Minibinder variants against a Pseudomonadota transcriptional regulator

The target was a transcriptional regulator from Pseudomonadota, possibly one domain of it.

Target sequence: MRSRHSVTDPNADTGINRAGHPSEFSKSESTTPQLFDERNRSVAWLIRSVFRLYTAQLQHLVTREGVTIGHWYYLRVLAEQDGLVQRELSKRVGIAATTAVPALDDMERHGLVLRQRDPKDRRRICVFLTVKGRRLLDEILPSVIALLEQSTSGVSSKDMKTFFKVLNLITENLKEYSSDIVDID

Starting binder: MREERLKEFEELARSFVESALHAYRSYRKQGFSPEEAKKRVAKQGPGSFKFLVDMFEEILKEEEE

The predicted pose of the binder on its target:
């Protein structure tokens, strides 16, 4: 007899919890969403892991063009909205303040940005992307896009749309928590 | 004094125009249509235009003093 050496798992398609067991109604069961994966890693842990991997690979890509990942983030934000006040720009980039401060000085020194005092409030400094800064962004961008495509390989358009929606909701929930927390550099 | 401020304004305006033109050319090289490239460049520029207008208004205030 030519046997199929494997038996199809008869429970693979039944993903439904059956009501009626006392343990299923116990107070130990959480009403919160599934917060841990099959390896017992939290949502926050997985996000941190992905961020670290992206950061390492982006750093490798941008270093070949003679810039830091901090420079790259400033270029990206300014390319979408030029003329931001320096403090607002640094907040949008969202990297450690100790990295952000020297990056803008270096970028201006290398002609990637220019800074001008706000005519309406001379205590504020506005930052603008130069042609040289734009050119450098355009040289790096194709490699970044390729990284993003490769890292999401095998993810359906539907799953990507859901993933963005979930990330945006988590972001908004975290902002509500931070409204009660003192701003920490 | 005001001549130095006007020269500064002209240099900044030139930089913004050159940056915008480069951005348009870059979008076209990426395969965007003229219409889409124009939209993307226009979306980037409002902060720079506002800054130039504000700067020119300060120059005009100095002229009235």
């Amino acid at each position: 007899m030519r046997s199929r050496h494997s038996v199809t798992d008869p429970n693979a398609d039944t993903g439904i919890n059956r009501a009626g067991h006392p343990s299923e109604f116990s107070k130990s069961e959480s009403t919160t969403p599934q917060l841990f994966d099959e390896r017992n890693r939290s949502v926050a842990w997985l996000i941190r892991s992905v961020f670290r991997l992206y950061t390492a690979q982006l750093q490798h890509l941008v270093t070949r063009e003679g810039v830091t990942i901090g420079h790259w983030y400033y270029l990206r934000v300014l390319a979408e909205q030029d003329g931001l006040v320096q403090r607002e720009l640094s907040k949008r980039v969202g990297i450690a303040a100790t990295t952000a401060v020297p990056a803008l000085d270096d970028m201006e020194r290398h002609g990637l940005v220019l800074r001008q005092r706000d005519p309406k409030d001379r205590r504020r400094i506005c930052v603008f992307l130069t042609v040289k800064g734009r050119r450098l962004l355009d040289e790096i961008l194709p490699s970044v896009i390729a990284l993003l495509e490769q890292s999401t390989s095998g993810v359906s358009s539907k799953d990507m749309k859901t993933f963005f929606k979930v990330l945006n909701l988590i972001t908004e929930n975290l902002k509500e928590y931070s409204s009660d927390i003192v701003d920490i550099d | 004094m005001r001549e130095e401020r006007l020269k500064e304004f002209e240099e900044l305006a030139r930089s913004f125009v050159e940056s915008a033109l480069h951005a348009y050319r870059s979008y076209r090289k990426q395969g965007f249509s003229p219409e889409e490239a124009k939209k993307r460049v226009a979306k980037q520029g409002p902060g720079s235009f506002k800054f130039l207008v504000d700067m020119f208004e300060e120059i005009l205030k100095e002229e009235e003093e």

Every structure and binding outcome here came from computed predictions, and none was measured.

The first variant, p.His22Thr/p.Phe51Val, was predicted to bind more weakly than the starting design, which remained the current lead. On the binder's first helix, His22 had rested against target Arg134 and Arg135 and hydrogen-bonded to Asp138. On the second, Phe51 had covered target Gln116, Arg117, Pro119, Cys126 and Phe128. Both replacements were shorter and probably reached less of this surface, but the variant could not be placed reliably on the target.

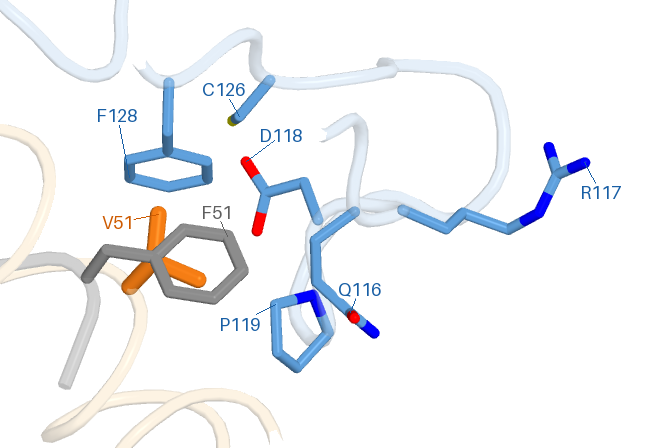
Position 51 in p.Phe51Val near target Gln116, Pro119 and Phe128, with the old side chain gray, the new one orange and target residues blue. Dashes in these pictures mark polar contacts in a single prediction; the text follows the consensus of the predictions, so the two can differ.

Swapping in p.Phe51Tyr/p.Asp54Tyr gave a far weaker predicted binder, with no dependable model of the complex. Binder Asp54 had lain against target Pro119 and Lys120, close to the like-charged Asp118. A hydroxyl added to the ring at 51 or the extra bulk at 54 could have been responsible.

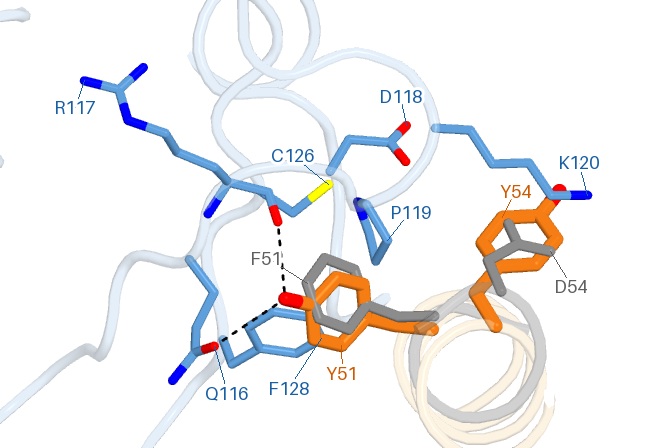
The p.Phe51Tyr/p.Asp54Tyr substitutions beside target Asp118, Pro119, Lys120 and Phe128.

In the same binder, p.Glu8Asp/p.Phe51Arg sharply reduced predicted binding and left the pose uncertain. Binder Glu8 had made no consistent target contact, so suspicion fell on position 51, where a flexible, charged chain replaced a hydrophobic ring next to target Arg117.

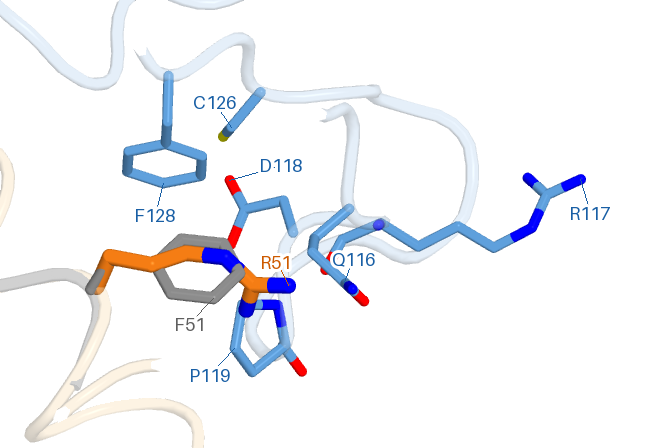
The p.Phe51Arg substitution, overlaid on the earlier design's pose, with target Arg117, Pro119 and Phe128.

Predicted binding deteriorated after p.Glu18Arg/p.Asp54Arg, and no trustworthy pose emerged. Binder Glu18 had only grazed target Val131. Arginine at 54 removed a like-charge pairing with target Asp118 but may have created another with Lys120. The two charge reversals could not be judged separately here.

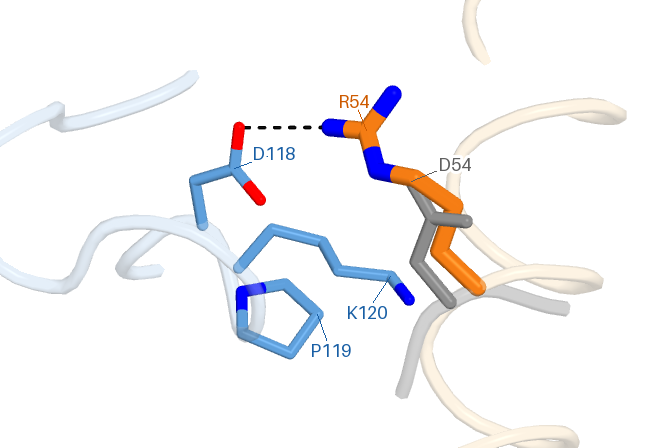
The p.Asp54Arg substitution with target Asp118, Pro119 and Lys120.

The single substitution p.Leu12Gln was computed to be unfavorable. Leu12, on the binder's first helix, had leaned against Gln116 on a target strand. The variant's placement was unresolved, but as glutamine is similar in size and polar, the loss suggested a need for hydrophobic contact.

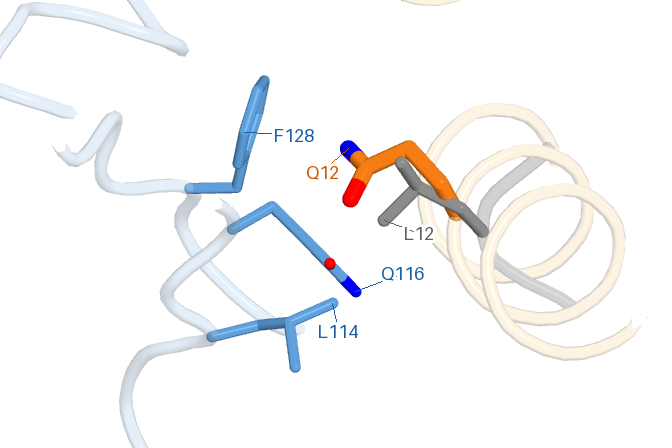
The p.Leu12Gln substitution with target Leu114, Gln116 and Phe128.

Variant p.Ser48Ala was predicted to bind about as strongly as the current lead and was not kept. This second-helix position gave up a hydrogen bond to target Asp82 and touched Phe128 instead, apparently an even exchange of polar for nonpolar contact.

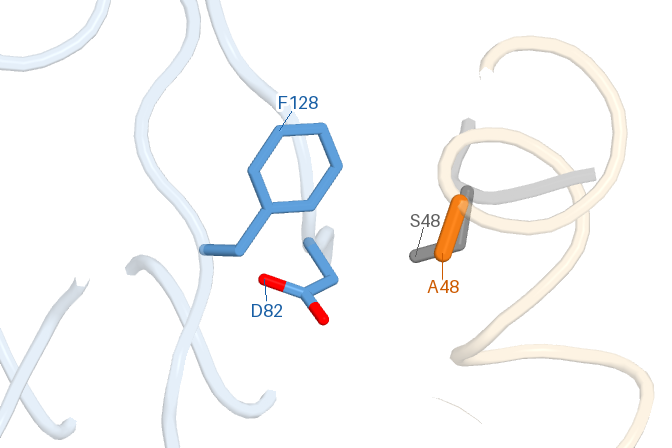
The p.Ser48Ala substitution with target Asp82 and Phe128.

Introducing p.Glu8Ile/p.Ala23Pro left a weaker predicted binder that did not settle into a clear pose. Binder Glu8 had lacked a lasting partner, whereas Ala23 had sat against target Arg134. Proline cannot donate a backbone hydrogen bond and may have distorted the first helix, although it was not tested alone.

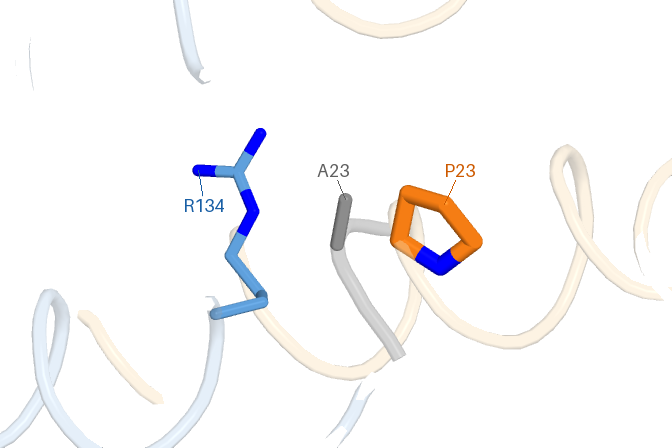
The p.Ala23Pro substitution, overlaid on the earlier design's pose, with target Arg134.

The pair p.Phe51Leu/p.Met55Arg greatly reduced predicted binding, and the complex could not be modelled with confidence. Leucine kept binder position 51 hydrophobic but lacked the flat ring that had spanned target Pro119 and Phe128. Arginine also added a charge where Met55 had just brushed Pro119, so either change could have contributed.

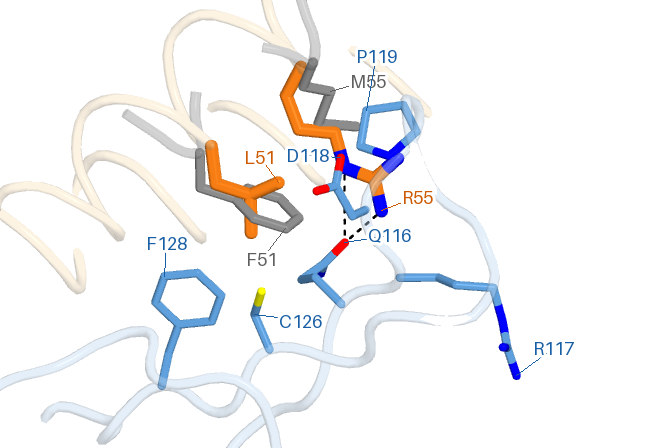
The p.Phe51Leu/p.Met55Arg substitutions with target Arg117, Pro119, Cys126 and Phe128.

After p.Ser19Val, predicted binding improved, and this variant became the current lead. Ser19, on the binder's first helix, had made only glancing contact with target Leu129, Thr130, Val131 and Arg134. Valine fitted against Thr130, Val131 and Arg134, suggesting that a compact hydrophobic side chain filled space serine had left open. Binder Tyr27 also gained a hydrogen bond to target Arg134.

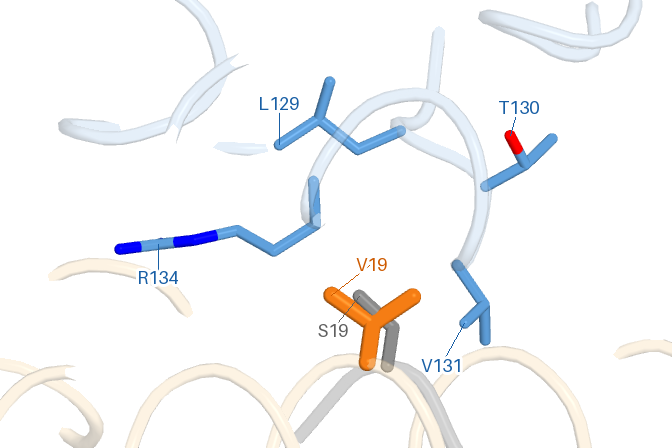
The p.Ser19Val substitution with target Leu129, Thr130, Val131 and Arg134.

The substitution p.Glu58Asn had little predicted effect and was set aside. This second-helix position kept its contact with target Pro119 but lost a salt bridge to Lys120. That bridge seemed dispensable, perhaps because binder Glu57 also lay within reach of the lysine.

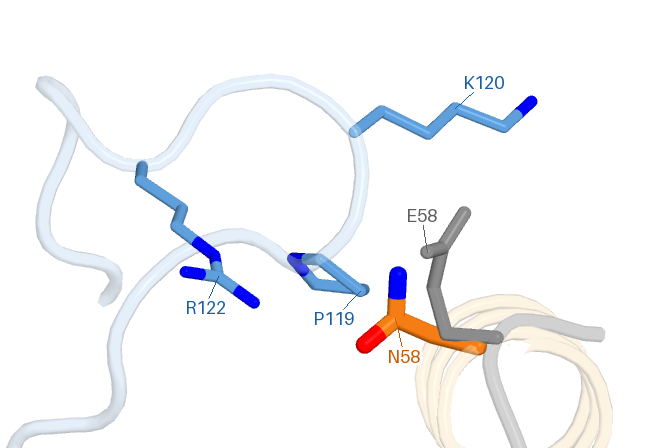
The p.Glu58Asn substitution with target Pro119, Lys120 and Arg122.

Variant p.Phe51His was predicted to bind far more weakly than the current lead and had no reliable pose. As a lone substitution, it showed how much the models depended on binder Phe51. Histidine is aromatic too, but its smaller, polar ring probably made a poor partner for target Pro119, Cys126 and Phe128.

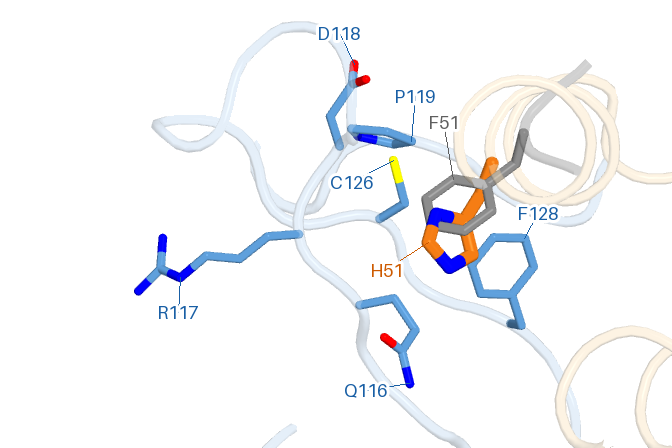
The p.Phe51His substitution, overlaid on the earlier design's pose, with target Pro119, Cys126 and Phe128.

Swapping in p.Ser26Trp/p.Lys61Glu gave a roughly equal predicted binder, which was not carried forward. Tryptophan on the binder's first helix lost serine's hydrogen bond to target Asp138, but still lay against that residue and reached Leu141. Glutamate at 61 ended a like-charge approach to target Lys120 without finding a stable partner. The gains and losses may have cancelled.

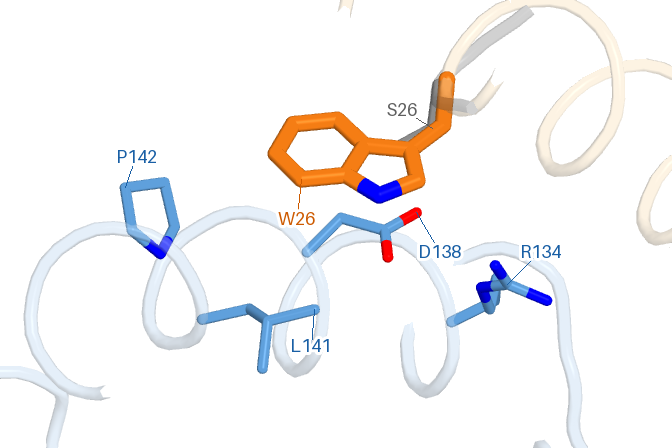
The p.Ser26Trp substitution with target Asp138 and Leu141.

On its own, p.Asp54Arg reduced predicted binding by a large margin and left the binding mode undetermined. The binder's aspartate was thus preferred despite sitting near target Asp118. The same target loop carries Lys120 and Arg122, so a long, positive side chain may have been repelled or crowded.

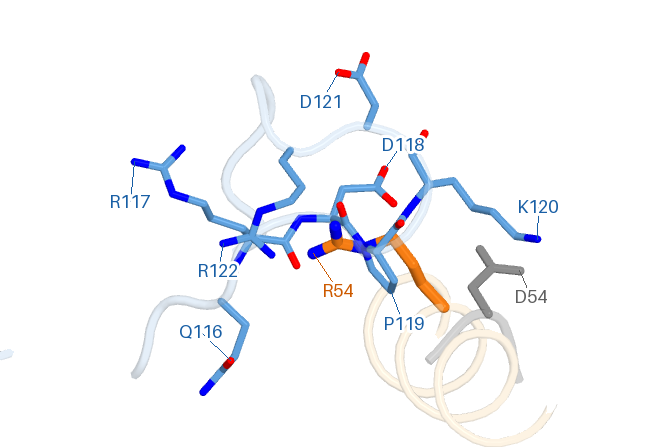
The p.Asp54Arg substitution, overlaid on the earlier design's pose, with target Asp118, Pro119, Lys120 and Arg122.

Predicted binding improved with p.Arg2Leu/p.Gly47Asn, which became the current lead. Binder position 2 had no regular target contact before or after. On the second helix, Gly47 had scarcely met target Asp82, while asparagine hydrogen-bonded to that residue's backbone and rested on Gly83. These contacts offered the likelier explanation, though neither substitution was tried separately.

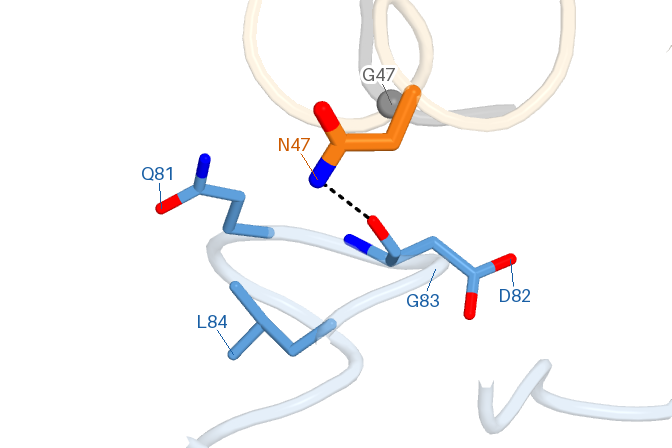
The p.Gly47Asn substitution with target Gln81, Asp82 and Gly83.

The substitution p.Leu12Ala was strongly unfavorable in the prediction. Binder Leu12 had by then contacted both target Leu114 and Gln116, but alanine only skimmed Gln116. Binder Ala23, Gln44 and Ser48 also lost contact with target Arg134, Ala79 and Phe128, respectively. Binder Met55 gained contact with target Pro119, and Arg5 approached the like-charged target Arg122. Together with the glutamine variant, this suggested that position 12 needed both reach and hydrophobicity to seat the binder.

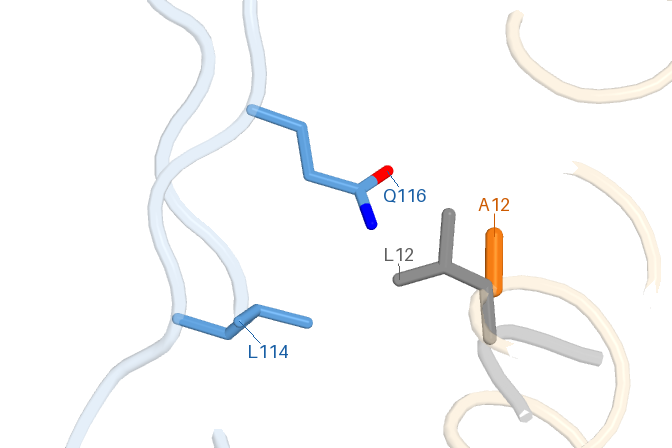
The p.Leu12Ala substitution with target Leu114 and Gln116.

Variant p.Gln44Glu/p.Pro46Ser was predicted to bind more strongly and took over as the current lead. Glutamate on the binder's second helix turned a hydrogen bond with target Arg134 into a salt bridge and added contact with Glu80. It kept the contact with Ala79 and the backbone hydrogen bond with Asp82. Serine hydrogen-bonded to target Gln81, where proline had made no persistent contact. Either gain could have outweighed the contact lost between binder Ala23 and target Arg134.

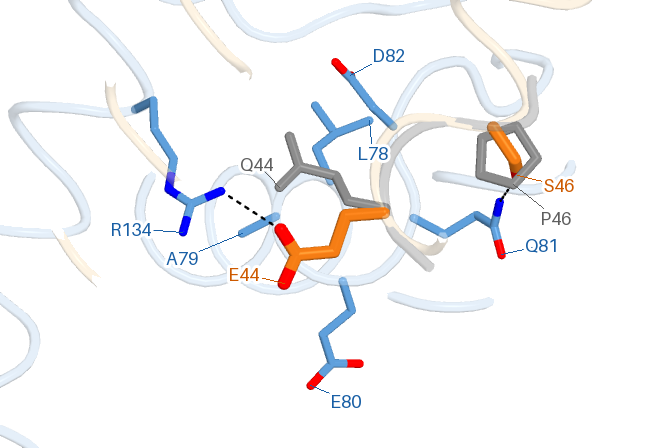
The p.Gln44Glu/p.Pro46Ser substitutions with target Ala79, Glu80, Gln81, Asp82 and Arg134.

Introducing p.Val19Leu/p.Asp54Phe produced a weaker predicted binder. Leucine stayed against target Val131 and Arg134 but traded Thr130 for Leu129. Phenylalanine kept contact with target Pro119 and Lys120 and removed the like charge near Asp118. However, binder Glu18 lost contact with target Val131, and Glu58 with Pro119, hinting that one or both larger side chains pushed their neighbors away.

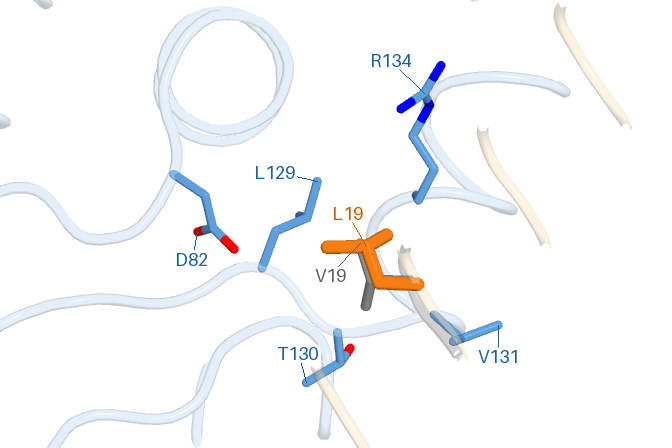
The p.Val19Leu substitution with target Leu129, Thr130, Val131 and Arg134.

The pair p.Phe16Trp/p.Phe51Trp reduced predicted binding. Binder Phe16 had lain against target Phe128, a contact tryptophan did not maintain. Trp51 kept target Pro119, Cys126 and Phe128, reached Asp118 and hydrogen-bonded to the Gly83 backbone, but left Gln116 and Arg117. Binder Leu12 moved from target Leu114 and Gln116 to Phe128, and Ser46 lost its bond to Gln81. New contacts from binder His22 to target Val131 and Ser48 to Asp82 apparently did not compensate for a fit disturbed by the larger rings.

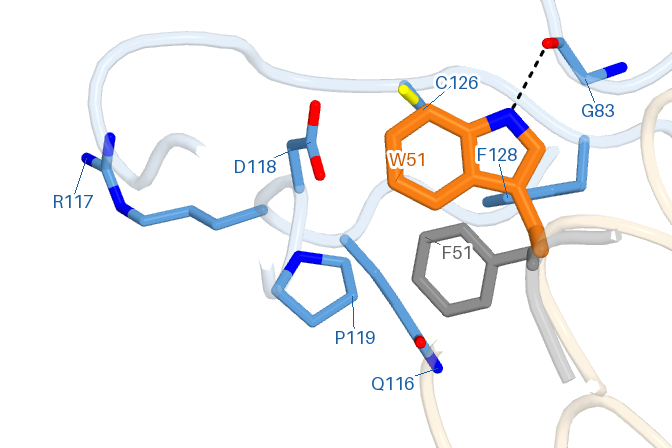
The p.Phe51Trp substitution with target Gly83, Gln116, Pro119, Cys126 and Phe128.

The best design overall carried p.Arg2Leu/p.Ser19Val/p.Gln44Glu/p.Pro46Ser/p.Gly47Asn. It was predicted to bind far more strongly than the starting design, with a confidently modelled interface.

Final binder: MLEERLKEFEELARSFVEVALHAYRSYRKQGFSPEEAKKRVAKEGSNSFKFLVDMFEEILKEEEE

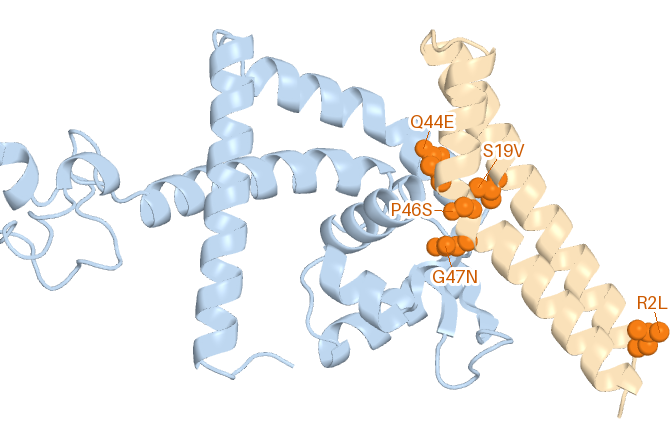
The whole final complex, with the target pale blue, the binder pale orange and side chains that differ from the start as orange spheres.

The predictions favored a hydrophobic center on the target's strands: binder Phe51 across Gln116, Pro119, Cys126 and Phe128, Leu12 against Leu114 and Gln116, and Phe16 on Phe128. Along the target's helix, they favored a compact valine at binder position 19 against Val131 and Arg134, and the best design retained His22 and Ser26 as hydrogen-bond partners for Asp138. Around target Ala79 to Gly83, they favored polar binder residues, with Ser46 bonding to Gln81, Asn47 to the Asp82 backbone and Glu44 forming a salt bridge to nearby Arg134, though these were only tested in pairs of substitutions.

Binder positions 26, 48, 58 and 61 tolerated the changes tried. The predictions argued against a short or polar side chain at 12, arginine at 54 and any tested replacement of Phe51, although only histidine was tried alone there. Less certainly, they disfavored proline at 23, aromatic rings at 54 and larger side chains at 16 and 19.